The chemical problem at this site is that acidic and basic side chains lie among small patches of nonpolar surface, spread over a helix, several strands and their loops. A binder has to cover the greasy parts without stranding polar groups that water would otherwise satisfy. The target is a STAS/SEC14 domain-containing protein from Actinomycetota, possibly just one domain of it, and the binder is a nanobody.

Target sequence: MRCEWLEENGLRFLCVDYRGGLSKDEMLTLLEQQVGEVEAAGHGARVLILVDPNDRPHPDFLDAVKHAYRERMDPAGAKVAFVGVSGIGRSVVRGLQLMAGGLGALAFPARDKALEYLAR

Starting nanobody: QVQLQESGGGLVQAGGSLRLSCAASGNTSSIYWTGWYRQAPGKEREFVAGIFSSGTTNYADSVKGRFTISRDNAKNTVYLQMNSLKPEDTAVYYCAVNLKGQTSSRYFNPYWGQGTQVTVSS

A model of the two together, with the target as the first chain:
Amino acid sequence: MRCEWLEENGLRFLCVDYRGGLSKDEMLTLLEQQVGEVEAAGHGARVLILVDPNDRPHPDFLDAVKHAYRERMDPAGAKVAFVGVSGIGRSVVRGLQLMAGGLGALAFPARDKALEYLAR
Amino acid sequence: QVQLQESGGGLVQAGGSLRLSCAASGNTSSIYWTGWYRQAPGKEREFVAGIFSSGTTNYADSVKGRFTISRDNAKNTVYLQMNSLKPEDTAVYYCAVNLKGQTSSRYFNPYWGQGTQVTVSS
């Protein structure tokens, strides 16, 4: 499954895997699954998001991400760590940080650093 | 690639203290997190305390304020100081480590120690 609750390092988190060449519609479907799980968990969910550094997501997906974070993820208090971000993806994550006032979403070079951030 | 040697378990009266040790050998530079889990008879294994290579720690609610995890980098050893022990802390305690470089699995696959028995008598 691409959207699944996991436990690692004594930490429960939602793992969302956008890797593997997903279409725009597959990414949009996965985004709704992600947001639905975060909302169902109540407040303060920890989220690990895996992306391919070579992916170039469709602009419609990127717009949907910005909207979903502003309207649903951030209000739910989600703490989000991205792994695999490069190029334009870094600009997207920086935009998400700025919309949240510098809280909640950061990009990391590796899974271990992301999980450490989520544990803080 | 990594071997874990646990020690420090035993029998202790309620209110007492024990210190568990988890000494790591082999490819220890890849370790980014070390933790303690415990399993009482008839119960599922549960998380107790963990420490990242950076020094960041996390604890289960049931042990906060009583247990302290720490690391001696020179000895590649992680300690669990257990104070104010209660009979419900009775369990086999397991050390576990996670290594850097796991990229594709959704499941975390730690290396586990063999466990050390802690028994707290009333």

The structures and changes in binding described here are all predicted, and none is measured. Numbering runs sequentially along each chain rather than by an antibody scheme.

At the start, the binder's Tyr32 and Trp33 (CDR1), Phe52 and Asn58 (CDR2) and Asn98 (CDR3) surround the target's loop residue Asn9. Phe52 also rests on Leu115, Glu116 and Ala119 of the target helix, while the binder's Ser54 and Thr56 hydrogen-bond to Glu116. This design is the current lead as the trials begin.

After S104I in CDR3, the binder is predicted to show about the same affinity as the current lead. Ser104 only grazes target Arg19, whereas isoleucine packs against target Cys15, Leu48 and Arg111. The added contact brings no evident benefit, and the substitution is not kept.

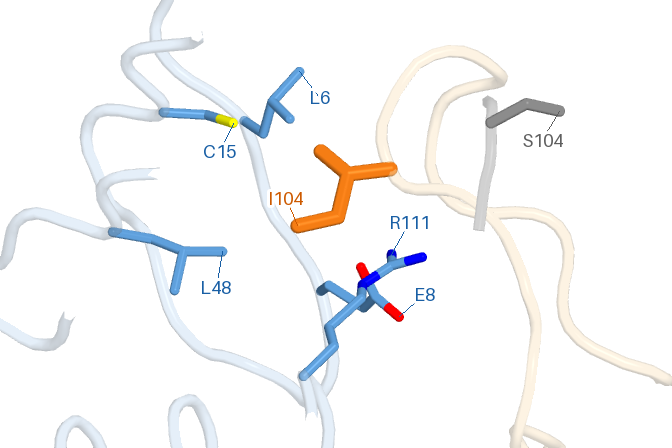
S104I near target Cys15, Leu48 and Arg111, with the old binder laid onto the new pose, the old side chain gray, the new one orange and target residues blue. In every panel, a dashed line is a polar contact in that particular model; the discussion ignores those that don't recur across predictions.

As for N58S/T103S/S104A, this variant is predicted to bind more loosely. Ser58 lacks the hydrogen bond that Asn58 makes to the backbone of target Asn9, plausibly because it is too short. The two CDR3 positions have little contact to lose, so position 58 is the likeliest cause, though it is not tested alone.

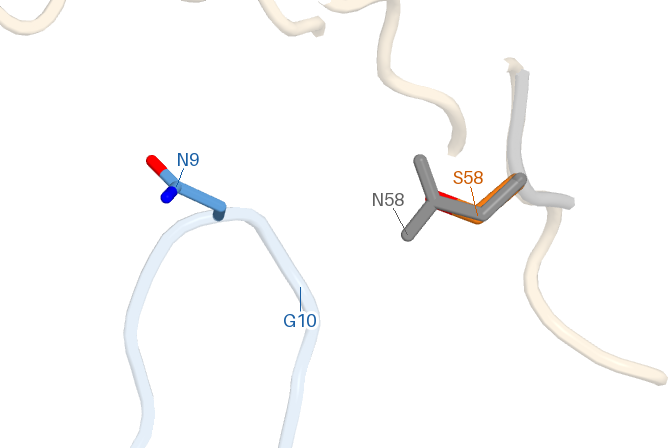
N58S beside target Asn9 and Gly10.

With W33S/Q102D/S105E introduced, predicted affinity falls. Ser33 still touches target Asn9, but the binder's Tyr32 and Asn58 lose their hydrogen bonds to that residue, with Asn58 shifting to the backbone of target Gly10. Asp102 finds no stable partner, and Glu105 bonds to target Arg111 through its backbone. Removing the bulky tryptophan may unsettle the arrangement around Asn9.

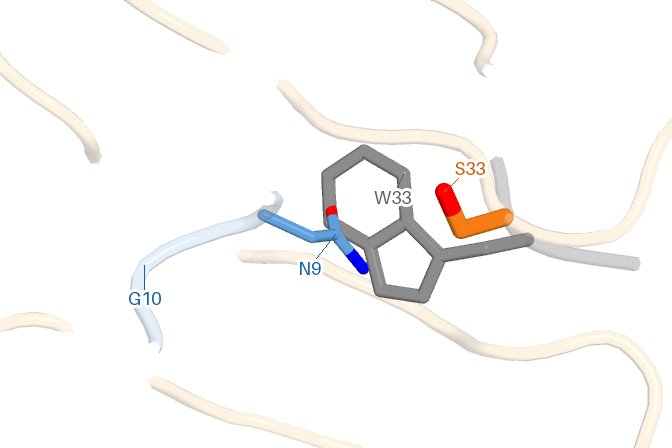
W33S with target Asn9 and Gly10.

After S104I/S105V, the model expects parity with the current lead. Ile104 merely brushes target Arg19, as serine does, and Val105 gives up a faint contact with target Arg111. Neither nonpolar side chain finds a surface to cover in this pose, so the starting design stays.

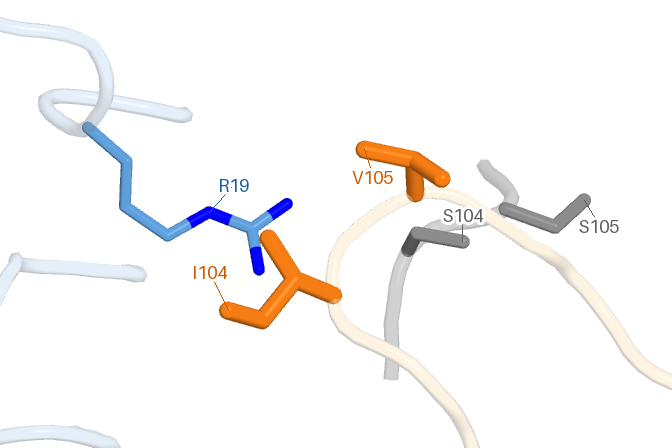
S104I/S105V near target Arg19.

The T56W/S105V/F108V variant is predicted to bind more tightly and becomes the current lead. Position 56 trades its hydrogen bond to target Glu116 for tryptophan packing on target Arg120. Val105 now lies against the target's strand residues Cys15 and Asp17, and the binder's backbone at 104 and 105 hydrogen-bonds to target Arg111. Val108 loses phenylalanine's contact with target Glu8, which binder Tyr107 takes up. CDR3 appears to settle differently, but no single substitution can take the credit.

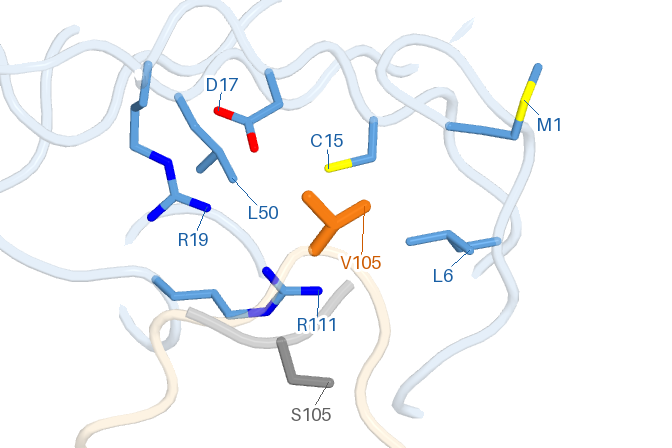
S105V among target Cys15, Asp17 and Arg111, with the old binder laid onto the new pose.

With F52I/S54M/R106S, predicted affinity drops steeply, and the complex cannot be modelled with confidence. The variant removes Phe52's ring from the target helix, Ser54's hydrogen bond to target Glu116, and Arg106's salt bridge to target Glu4. Any of these losses could matter.

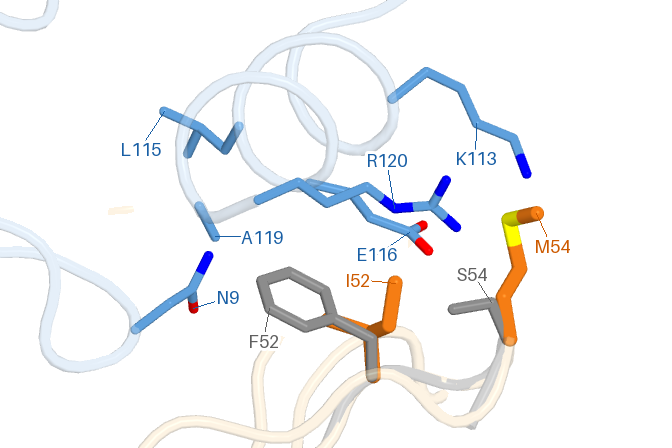
F52I/S54M near target Asn9, Leu115, Glu116 and Ala119, with the variant laid onto the earlier design's pose.

After N98L/V105G, the binder is expected to lose affinity relative to the current lead. Leu98 packs on target Glu8 and Asn9 but cannot replace asparagine's side-chain hydrogen bond to Asn9, and binder Tyr32 lets go of Asn9 too. Gly105 gives up valine's packing on the strand and its backbone bond to target Arg111. Both regions suffer, so the blame cannot be divided.

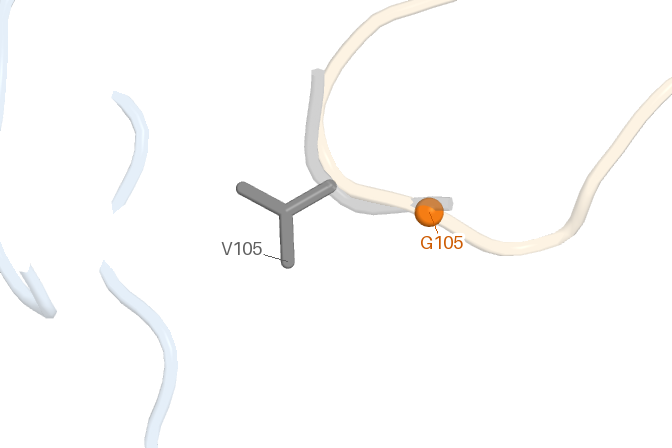
V105G, with the old binder laid onto the new pose and no target residue close enough to draw.

For W56T/Q102R, the prediction is binding much like that of the current lead, which stays. Thr56 recovers its hydrogen bond to target Glu116 in place of tryptophan's packing on Arg120, while Arg102 makes no lasting contact. This suggests that tryptophan at 56 is not essential to the earlier gain.

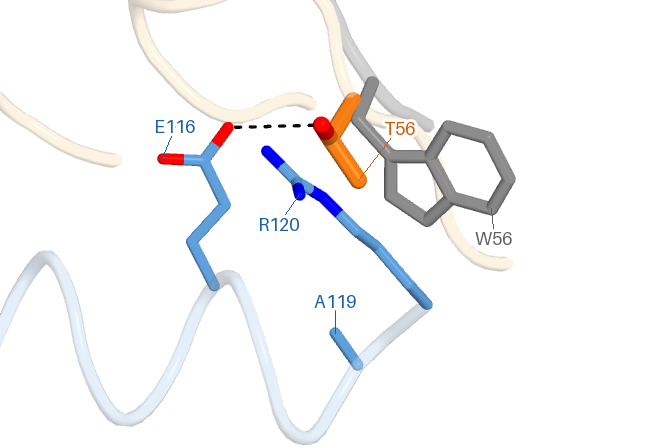
W56T beside target Glu116, Ala119 and Arg120.

With S104W introduced, predicted affinity holds steady, and the substitution is set aside. The large ring only skims target Arg19 and Arg111, and serine's backbone bond to Arg111 goes. Binder Val105 leaves the strand, while binder Arg106 gains a salt bridge to target Asp17. These losses and gains may roughly cancel.

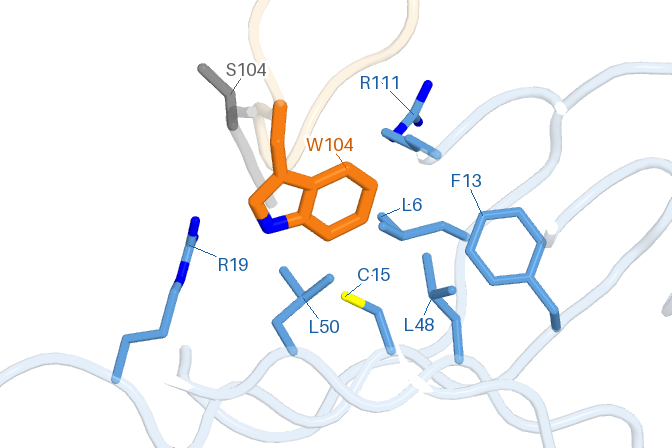
S104W with nearby target residues including Arg19, Leu50 and Arg111.

After F52S, the binder shows a large predicted loss in affinity, with no dependable bound structure. This time position 52 is isolated. Phenylalanine spans target Asn9 and the helix residues Leu115, Glu116 and Ala119, and a small hydroxyl side chain presumably leaves that surface uncovered.

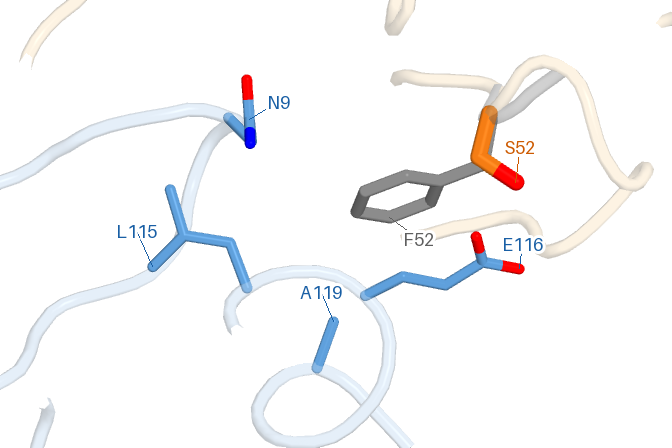
F52S facing target Asn9, Leu115, Glu116 and Ala119, with the variant laid onto the earlier design's pose.

The Y32F/F52W/V105A variant is predicted to bind more loosely. Trp52 covers the same target residues as phenylalanine, so another aromatic ring seems to fit. Phe32, lacking the hydroxyl, keeps its packing on target Asp112 but loses the hydrogen bonds to Glu8 and Asn9. Ala105 keeps its backbone bond to target Arg111 but no longer packs on the strand. The lost polar contacts are a plausible cause, though not a proven one.

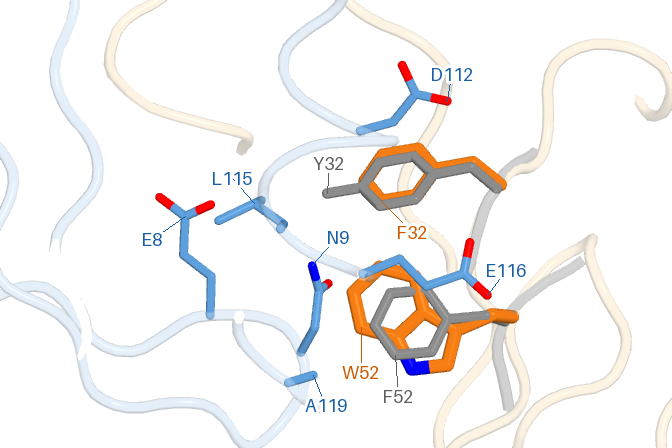
F52W and Y32F with target Glu8, Asn9, Asp112, Leu115, Glu116 and Ala119.

With W56S/K100R/V105S, computed affinity goes down. Ser56 hydrogen-bonds to target Glu116, and Arg100 forms a salt bridge with target Asp112, which lysine hardly touches. However, packing is lost from position 56 to target Arg120 and from 105 to target Cys15 and Asp17. Exposed polar pairs compete with water, which may be why they fail to compensate.

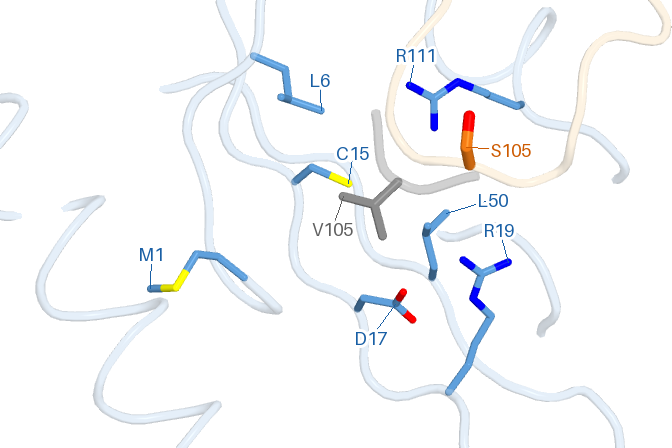
V105S near target Cys15, Asp17 and Arg111.

After S104I on this background, the binder is predicted to gain affinity, and the variant becomes the current lead. Position 104 moves its backbone hydrogen bond from target Arg111 to Arg19, and isoleucine packs on the target's strand residues Leu50 and Val83, a good match for a branched hydrocarbon. Binder Trp56 adds contact with target Ala119 and Lys100 with target Asp112, although Val105 leaves Cys15 and Asp17. The same substitution is neutral in the starting design, with or without Val105, so its benefit apparently depends on Trp56, Val108 or both.

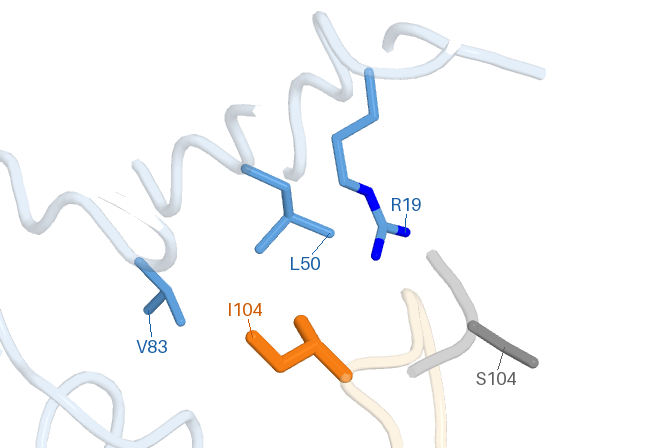
S104I with target Arg19, Leu50 and Val83, the old binder laid onto the new pose.

For F52R/I104P, the model predicts far looser binding and gives no reliable placement of the binder. Arginine puts a flexible, charged chain where a ring covers the helix. Proline replaces the side chain that packs on target Leu50 and Val83, and it constrains the backbone. The result fits a need for an aromatic at 52, though proline could contribute.

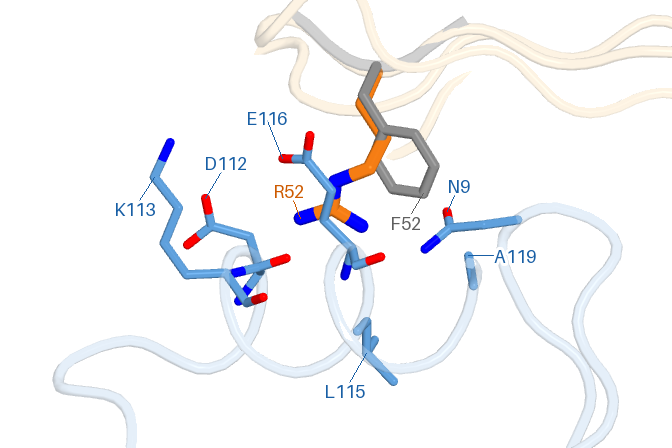
F52R near target Asn9, Glu116 and Ala119, with the variant laid onto the earlier design's pose.

With N58Y/I104N introduced, predicted affinity declines. Tyr58 preserves the hydrogen bond to the backbone of target Asn9 and adds packing on target Leu11. Asn104 loses the contacts with target Leu50 and Val83 and is left just brushing Arg19. A polar amide suits that patch poorly, making position 104 the more likely cause.

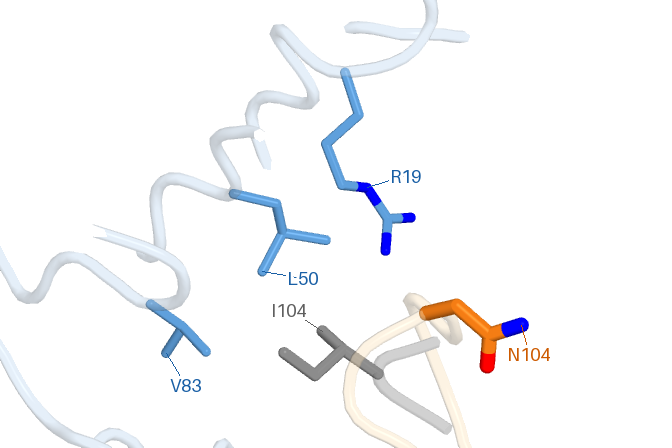
I104N with target Arg19, Leu50 and Val83.

After T28I/G101S, the binder shows a predicted gain in affinity, and both substitutions pass into the current lead. Neither position, in CDR1 and CDR3 respectively, holds a steady contact with the target before or after. An effect on loop shape is possible, but the contacts do not explain the result.

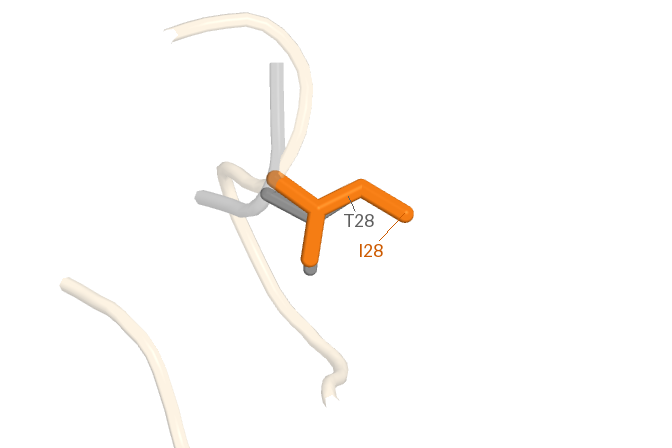
T28I, with no target residue near enough to be drawn.

The K100D variant is predicted to bind more loosely and is not kept. Lys100 packs on target Asp112, and aspartate keeps that contact while setting one negative charge beside another. Repulsion is the natural inference. Binder Tyr37 also loses a hydrogen bond to target Glu7, and Val108 its packing on target Glu8.

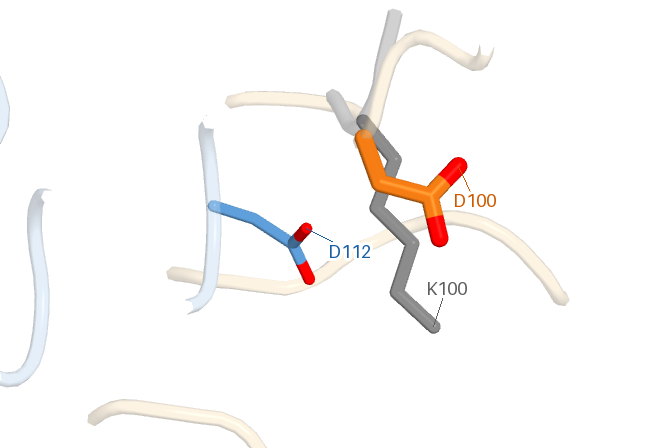
K100D next to target Asp112.

The best design overall carries T28I/T56W/G101S/S104I/S105V/F108V. It is predicted to bind far better than the starting nanobody, and its interface is modelled with confidence.

Final sequence: QVQLQESGGGLVQAGGSLRLSCAASGNISSIYWTGWYRQAPGKEREFVAGIFSSGWTNYADSVKGRFTISRDNAKNTVYLQMNSLKPEDTAVYYCAVNLKSQTIVRYVNPYWGQGTQVTVSS

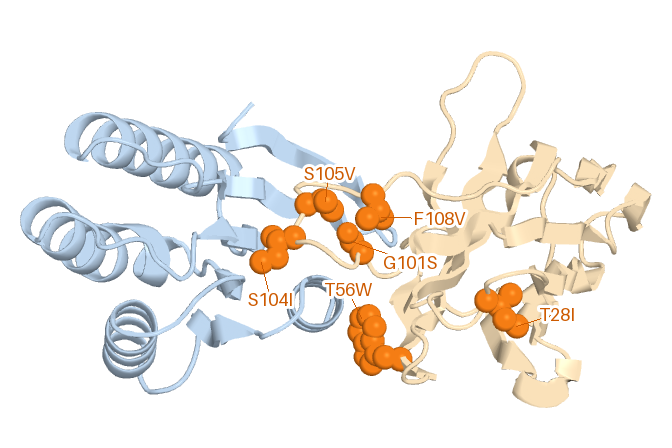
The whole final complex, with the target pale blue, the binder pale orange and side chains that differ from the start as orange spheres.

What the predictions favor for this target is, first, an aromatic ring at binder position 52, bridging target Asn9 and the helix at Glu116 and Ala119. Phenylalanine is the best supported, and every nonaromatic replacement tried comes with a large predicted loss. They also favor keeping the binder's Tyr32, Trp33, Asn58 and Asn98 around target Asn9, with the hydrogen bonds intact, although that evidence comes from combined substitutions. Binder Ser54 retains its bond to target Glu116, while position 56 appears to accept either tryptophan packing or a threonine hydrogen bond.

In CDR3, the favored arrangement is isoleucine at 104, where the loop can bring it onto target Leu50 and Val83, together with valine at 105 and 108. The loop's backbone bonds to target Arg19, Arg111 and Glu8, and binder Arg106 pairs with target Asp17. Ile28 and Ser101 are favored as a pair, for no visible reason. The predictions argue against an acid at 100 beside target Asp112, against small or charged residues at 52, and against giving up nonpolar packing at 104 or 105 for exposed polar contacts.